Client: What are the two sequences?

Consultant: The target is the bacterial large ribosomal subunit protein bL21, possibly one domain of it: MFAIIEVKGHQYKVENGQVITTEKIDEEVGKEIEIKNTLLFYDGKELQVGKPYLNKTIKARVLEHFKGPKIVDFKYTPKKRYRKKRGHRQNLTKLQIVF

The starting binder is a nanobody: QVQLQESGGGLVQAGGSLRLSCAASGQTDAIDFMGWFRQAPGKEREFVALIDFGDDSTYYADSVQGRFTISRDNAETTVYLQMNSLKPEDTAVYYCAAIAPRLLRRTGKRVYWGQGTQVTVSS

Computed backbone of the complex, before any changes:
Amino acid sequence: MFAIIEVKGHQYKVENGQVITTEKIDEEVGKEIEIKNTLLFYDGKELQVGKPYLNKTIKARVLEHFKGPKIVDFKYTPKKRYRKKRGHRQNLTKLQIVF
Amino acid sequence: QVQLQESGGGLVQAGGSLRLSCAASGQTDAIDFMGWFRQAPGKEREFVALIDFGDDSTYYADSVQGRFTISRDNAETTVYLQMNSLKPEDTAVYYCAAIAPRLLRRTGKRVYWGQGTQVTVSS
């Protein structure tokens, strides 16, 4: 049993109970949300293909919000005495998929 | 756009085997899944087999599990359906499908179909 879902412009192949990491979703930890864009669903016997989306509602529980790995940006400018390293981290959300 | 060409259909006696092929062309790097569906006269098109190009996972309808095997060519975007132990109930037009979700925004379509190949299993 699996689905293909679309969240924040990205597609994920997911199984029931699977945890995925997406771009941050502005919902509280512990809240159950609805995944509106289900592209494909396999129930173990039959495959349903959306046109473009299925009417099947898949739910997800917000597990945590966190920052991704630090990405360091630096420059080679020799005329300045120093360059302050800049980093940024993506805001991410873990979701538990519930069929 | 994605174009699909099926081949390998035909007439076979019950218990026999056939191998279907489907070659994809066009924007084939956008294909995430390929598979087979079939349609018997008076029935709706039904799922047969699917292969995930990301991890080569395979999925089958219950009616063909253990008898049919989907596989793909590593060098080209071609999938095969090896059909063994064929039954008269397997008689249908077999359609190749390609699932390319990333093409939805460009083309309005994410599933592409071939024209079908007839498989007939006689008693």

Numbering runs sequentially along each chain, not by an antibody scheme. All structures and binding changes here are computational predictions, not observations.

Client: Where does the nanobody sit?

Consultant: On target strands bearing Phe2, Ile4, Gln11, Lys13, Leu39, Leu40, Tyr42, Leu47 and Val49, and on loop residues including Lys45, Glu46, Gly50 and Pro52. All three CDRs and part of the framework touch this surface. Every mutation is in the binder, and each mutant is built on and compared with the best design so far, the incumbent.

Client: What do Leu104→Ile and Arg110→Lys do in CDR3?

Consultant: The mutant scores above the start and becomes the incumbent. Leu104 rested on target Pro52, which Ile104 only grazes. Lys110 keeps arginine's hydrogen bonds to the backbone of target Gly50 and Pro52 but drops the one to Leu39. Binder Pro101 gains target Ile4. These contacts don't clearly explain the gain.

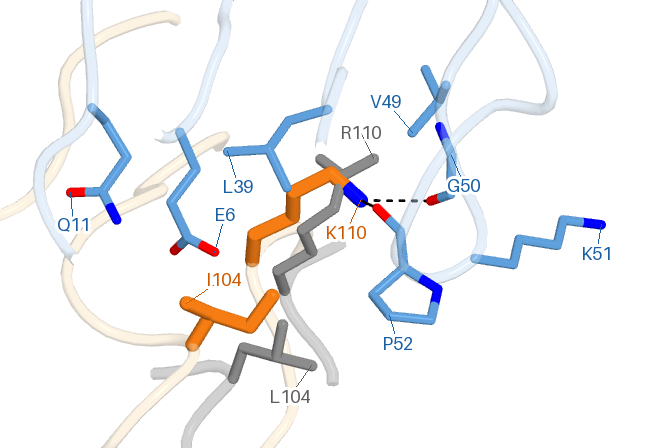
Arg110→Lys and Leu104→Ile near target Leu39, Gly50 and Pro52, with old side chains gray, new ones orange and target residues blue. The close-ups each come from a single predicted structure, whose polar contacts are dashed; the text counts only contacts that most of the models share.

Client: And Lys110→Phe?

Consultant: It is predicted to stabilize the complex greatly, and is kept. The backbone hydrogen bonds go, and the ring lies against target Leu39, Val49, Gly50 and Pro52. Covering this nonpolar patch apparently outweighs those bonds.

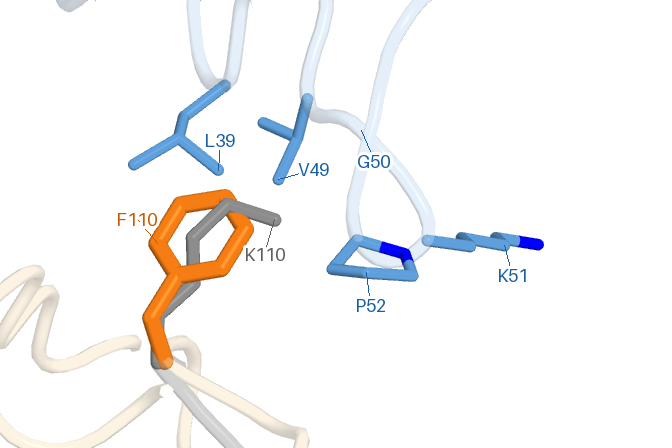
Lys110→Phe beside target Leu39, Val49, Gly50 and Pro52.

Client: What about Asp52→Asn with Tyr59→Trp, in CDR2?

Consultant: That is computed to be strongly unfavorable. Neutral Asn52 loses the salt bridge to target Lys13. Trp59 still covers target Phe2 and Tyr42, but touches Lys13 without tyrosine's hydrogen bond. Either loss could be responsible.

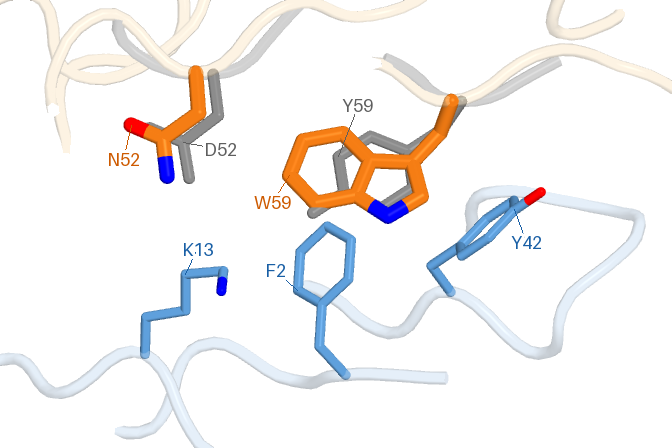
Tyr59→Trp and Asp52→Asn near target Phe2, Lys13 and Tyr42.

Client: Leu50→Met in CDR2, with Phe110→Met?

Consultant: This mutant scores far below the incumbent. Met50 still meets target Leu47, though framework Phe37 no longer does. Met110 retains only target Leu39, suggesting that a flexible chain covers the patch less well than a ring.

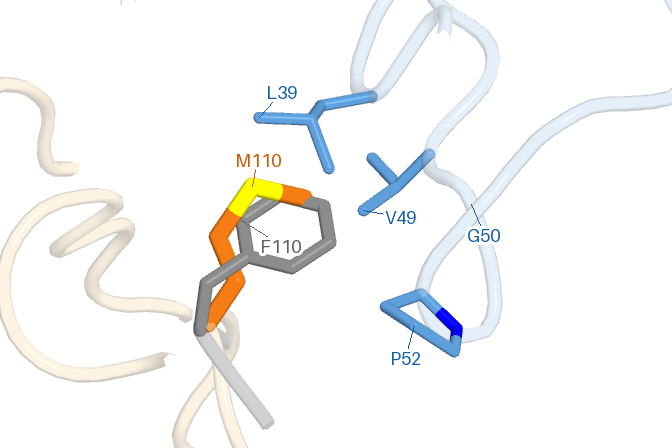
Phe110→Met beside target Leu39, Val49, Gly50 and Pro52.

Client: How does Ile104→Arg fare?

Consultant: It is predicted to destabilize the complex. In the incumbent, Ile104 sits against target Pro52 and Tyr53. Arginine gives up Pro52, reaches Leu39, forms a salt bridge with Glu6 and hydrogen-bonds to Tyr53. Those polar contacts may not repay the cost of shedding water and fixing a long chain.

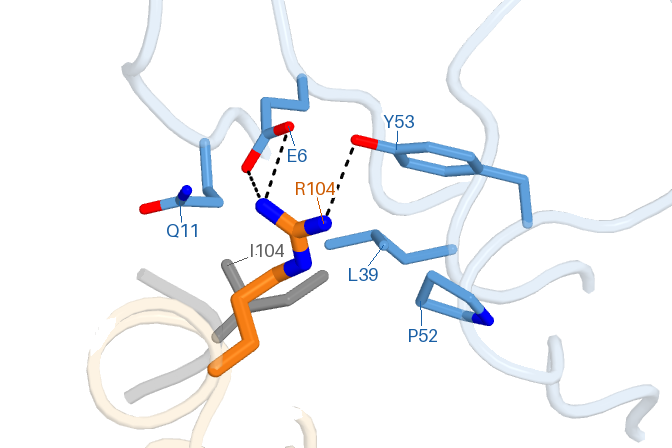
Ile104→Arg near target Glu6, Leu39, Pro52 and Tyr53.

Client: Tyr59→Leu, with Gly108→Phe in CDR3?

Consultant: The pair is computed to be very unfavorable. Leu59 touches target Phe2 and Glu15, losing Tyr42 and the Lys13 bond. Gly108 skimmed target Pro52, and Phe108 finds no lasting partner. The binder shifts, and its Phe33, Phe37 and Phe47 all lose contacts.

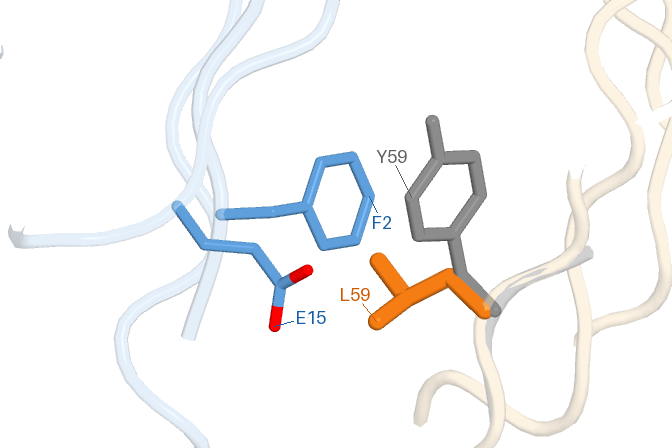
Tyr59→Leu near target Phe2 and Glu15, with the old binder superimposed on the new pose.

Client: Tyr59→Thr with Phe110→Tyr?

Consultant: Together they score far below the incumbent. Tyr110 preserves the ring's contacts and adds hydrogen bonds to the target backbone. Short Thr59 holds only target Tyr42, and binder Tyr60 loses its backbone hydrogen bond with that residue. Position 59 is the likelier cause, though it isn't isolated here.

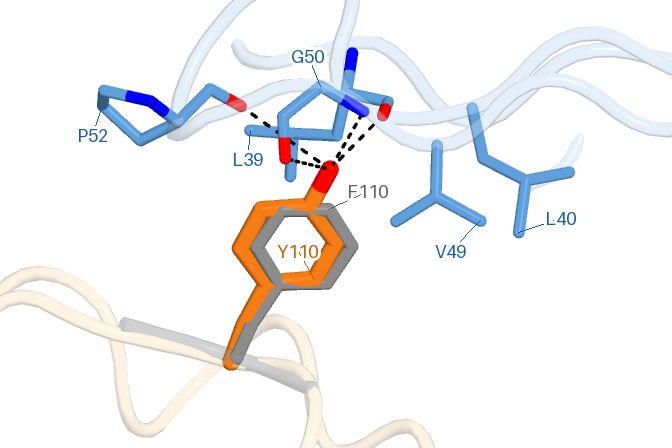
Phe110→Tyr beside target Leu39, Val49, Gly50 and Pro52.

Client: Leu50→His with Ile104→Phe?

Consultant: This is predicted to destabilize the complex severely, and the binder cannot be placed reliably. A polar histidine might suit target Leu47 poorly, but there are no dependable new contacts to judge either mutation by.

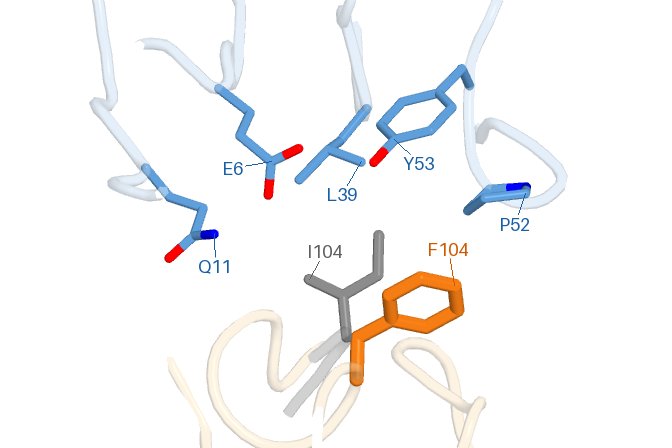
Ile104→Phe near target Pro52 and Tyr53, with the mutant overlaid on the earlier pose.

Client: Val111→Lys, in CDR3?

Consultant: It is computed to be unfavorable. Both side chains contact target Val49, so the cost probably comes from bringing a charge beside a hydrophobic residue.

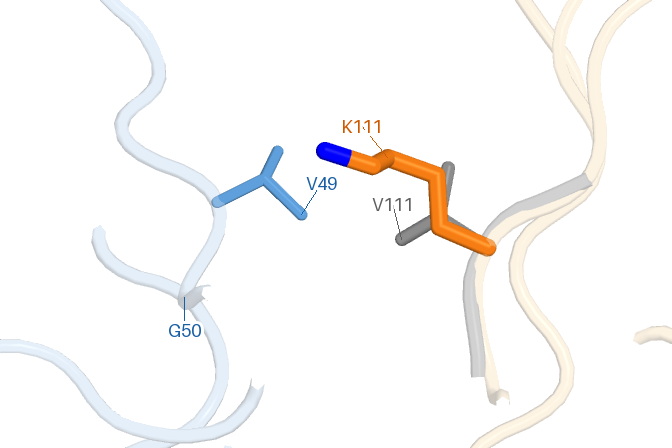
Val111→Lys beside target Val49 and Gly50.

Client: Ile99→Phe and Pro101→Ile, also in CDR3?

Consultant: The mutant scores about level with the incumbent, which stays. Phe99 keeps target Leu40 and adds Val49, while Ile101 meets Ile4 and Gln11 as proline did. Binder Val111 loses target Val49 and binder Phe37 loses target Leu47, so gains and losses may cancel.

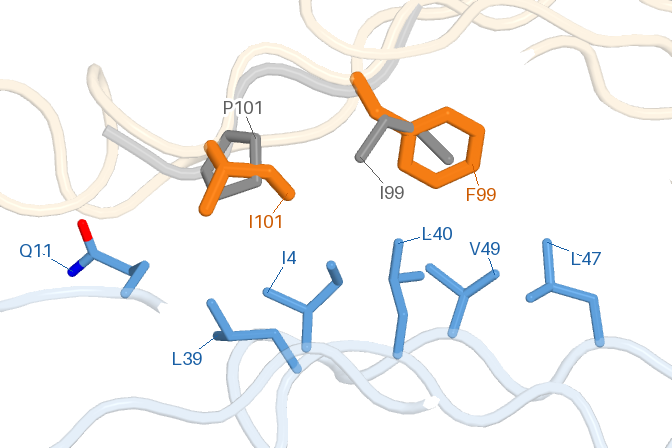
Pro101→Ile and Ile99→Phe near target Ile4, Gln11, Leu40 and Val49.

Client: In the same loop, Arg102→Ser with Ile104→Trp?

Consultant: That scores below the incumbent. Position 102 only brushes target Gln11 either way. Trp104 keeps target Pro52 and Tyr53 and hydrogen-bonds to the latter, while binder Arg105 gains a salt bridge with target Glu6. The contacts leave the drop unexplained.

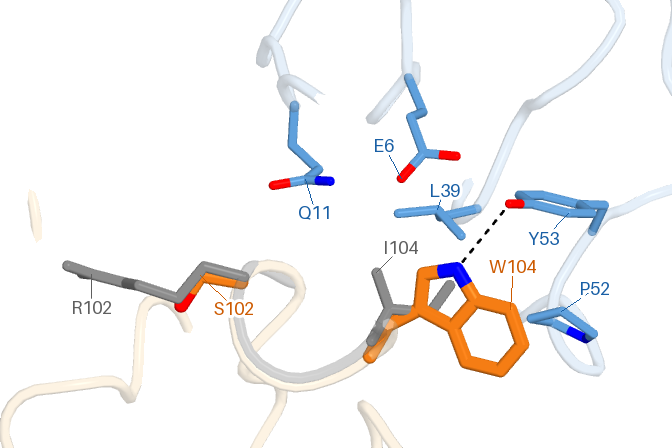
Ile104→Trp and Arg102→Ser near target Gln11, Pro52 and Tyr53.

Client: What does Tyr59→Glu do alone?

Consultant: It is predicted to destabilize the complex greatly. Glutamate might be expected to pair with target Lys13, but it contacts only Tyr42, losing Phe2 and the hydrogen bond. Framework Phe37 and Phe47 lose contacts too. Tyrosine seems to supply both a ring for the target's aromatics and a hydroxyl placed for the lysine.

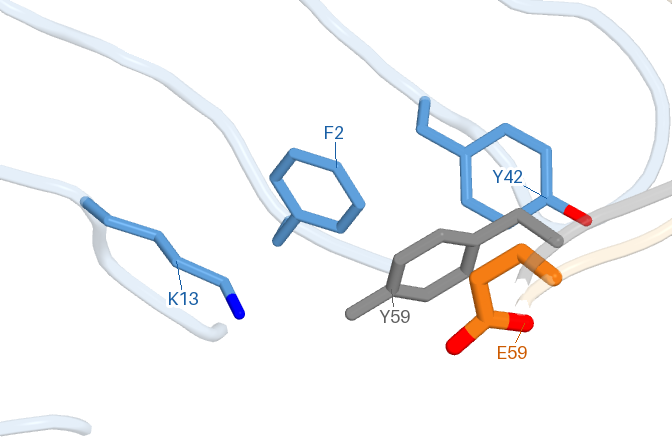
Tyr59→Glu near target Phe2, Lys13 and Tyr42.

Client: And Tyr59→Glu with Ile99→Lys?

Consultant: The combination is computed to be highly unfavorable, and no trustworthy binding geometry emerges. Lys99 would put a charge where isoleucine met target Leu40, but Glu59 is already costly alone, so lysine's share is unknown.

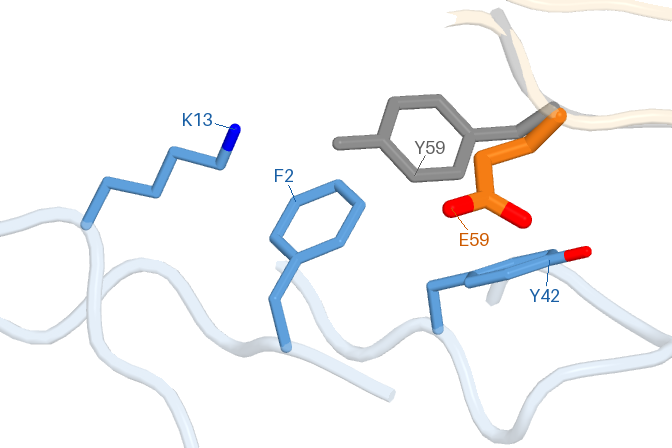
Tyr59→Glu near target Phe2, Lys13 and Tyr42, with the mutant overlaid on the earlier pose.

Client: Ile99→Met with Pro101→Phe?

Consultant: This is computed to be favorable, and both mutations enter the incumbent. Met99 adds target Val49 to Leu40, and Phe101 adds Leu39 to Ile4 and Gln11. Binder Phe33 gains target Leu40, and binder Asp55 and Asp62 form bonds with target Lys13 and Lys45, respectively. Binder Phe37 and Val111 lose contacts, but broader hydrophobic coverage plausibly outweighs that.

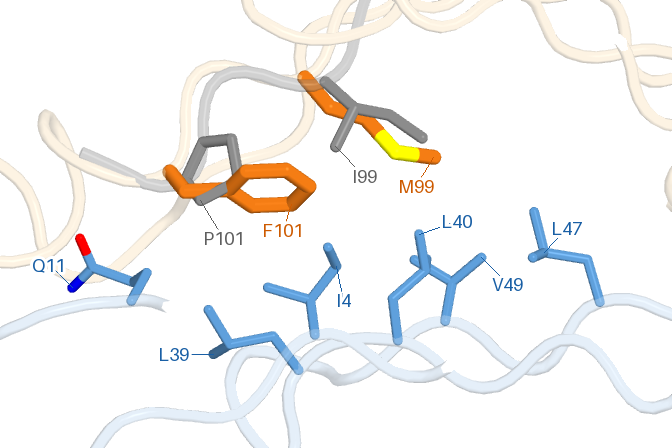
Pro101→Phe and Ile99→Met near target Ile4, Leu39, Leu40 and Val49.

Client: Ile104→Asn with Phe110→Ile?

Consultant: The mutant scores below the new incumbent. Asn104 keeps target Pro52 but trades nonpolar contact with Tyr53 for a hydrogen bond. Ile110 falls short of target Val49, and binder Phe33 loses target Lys13 and Leu40. Both smaller side chains may cover too little.

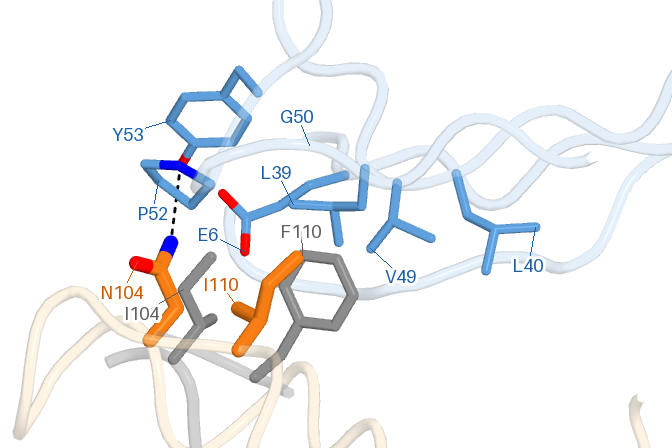
Phe110→Ile and Ile104→Asn near target Leu39, Val49, Pro52 and Tyr53.

Client: Leu50→Lys with Phe110→Leu?

Consultant: They are predicted to destabilize the complex sharply, leaving the binder's placement uncertain. A charge facing target Leu47 and the loss of the ring at 110 are both plausible causes.

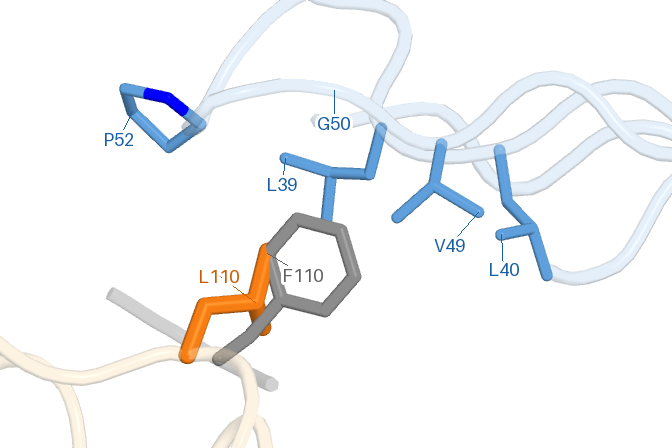
Phe110→Leu near target Leu39, Val49 and Pro52, with the mutant overlaid on the earlier pose.

Client: Tyr59→Trp with Ile104→Tyr?

Consultant: This one scores far below the incumbent. Trp59 again keeps target Phe2 and Tyr42 without hydrogen-bonding to Lys13. Tyr104 holds target Pro52 but loses Tyr53, and binder Met99 loses target Val49. With Asp52 intact this time, the result hints that an aromatic ring at 59 is not enough.

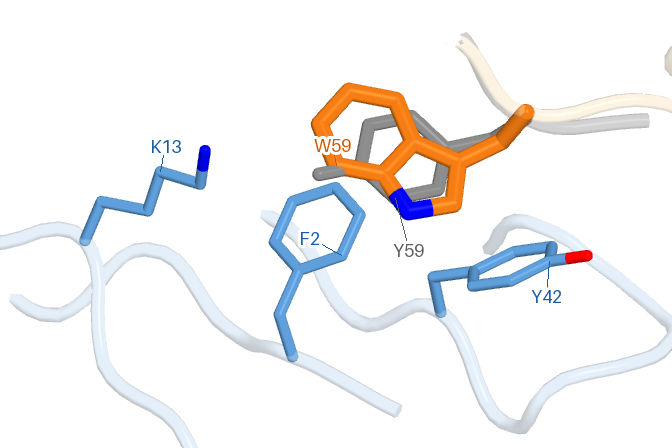
Tyr59→Trp near target Phe2, Lys13 and Tyr42.

Client: Asp55→Glu in CDR2, with Phe101→Ile?

Consultant: That is computed to be unfavorable. Glu55 keeps the salt bridge to target Lys13, and Ile101 touches Ile4, Gln11 and Leu39 just as phenylalanine did. Binder Phe33 loses target Lys13, but the contacts say little about which mutation is responsible.

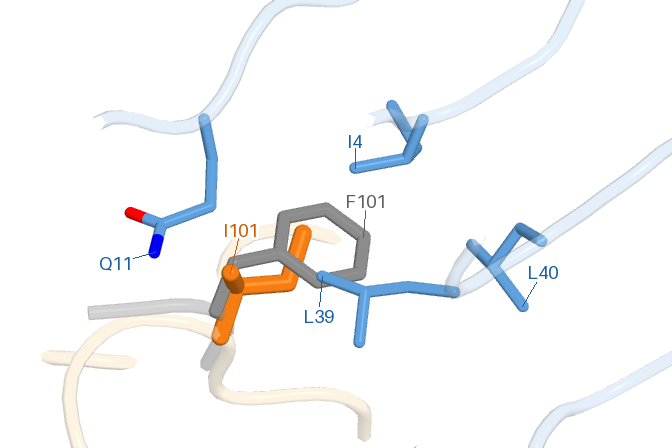
Phe101→Ile beside target Ile4, Gln11 and Leu39.

Client: Gly108→Lys?

Consultant: It is computed to be roughly neutral, so the incumbent stands. Both residues only skim target Pro52, and the lysine probably stays in solvent.

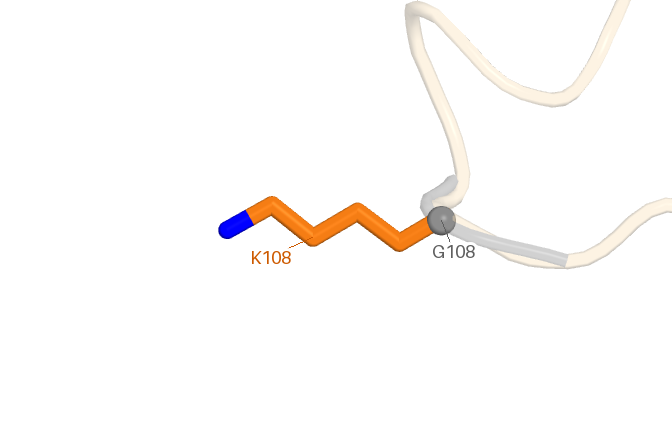
Gly108→Lys, with no target residue near enough to be drawn.

Client: Which design is best overall?

Consultant: The one carrying Ile99→Met, Pro101→Phe, Leu104→Ile and Arg110→Phe, all in CDR3. It scores far above the start, and its interface is predicted with confidence. Its sequence is: QVQLQESGGGLVQAGGSLRLSCAASGQTDAIDFMGWFRQAPGKEREFVALIDFGDDSTYYADSVQGRFTISRDNAETTVYLQMNSLKPEDTAVYYCAAMAFRLIRRTGKFVYWGQGTQVTVSS

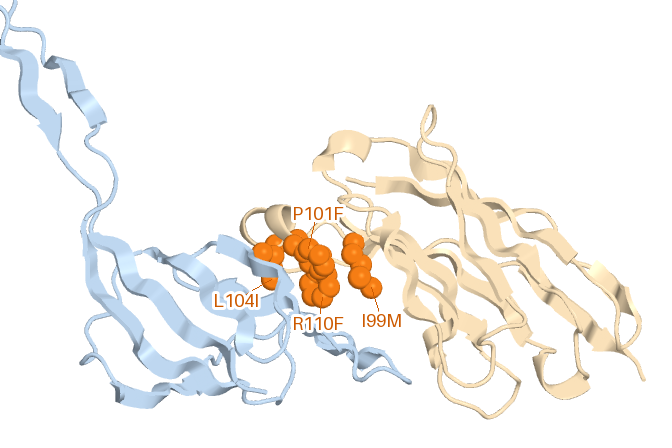
The final complex, with the target pale blue, the binder pale orange and the side chains that differ from the start as orange spheres.

Client: So what does this target want from a binder?

Consultant: The predictions favor hydrophobic coverage from CDR3 and precise polar contacts from CDR2. The clearest gain is phenylalanine at 110, over target Leu39, Val49, Gly50 and Pro52. Met99 and Phe101, supported only as a pair, extend coverage across target Ile4, Leu39, Leu40 and Val49. Compact Ile104 suits target Pro52 and Tyr53, and Val111 is better left nonpolar.

In CDR2, they favor Tyr59, which spans target Phe2 and Tyr42 while hydrogen-bonding to Lys13. Asp52 and Asp55 pair with that lysine, and Leu50 meets target Leu47, though none of these was changed alone. Binder Phe33, Phe37, Phe47, Tyr60 and Asp62 complete the interface without having been varied, and peripheral position 108 tolerates lysine.

The predictions argue against replacing Tyr59, putting a positive charge at 104 or 111, and giving up the ring at 110. On this surface, an added hydrogen bond or salt bridge does not by itself mean stronger predicted binding.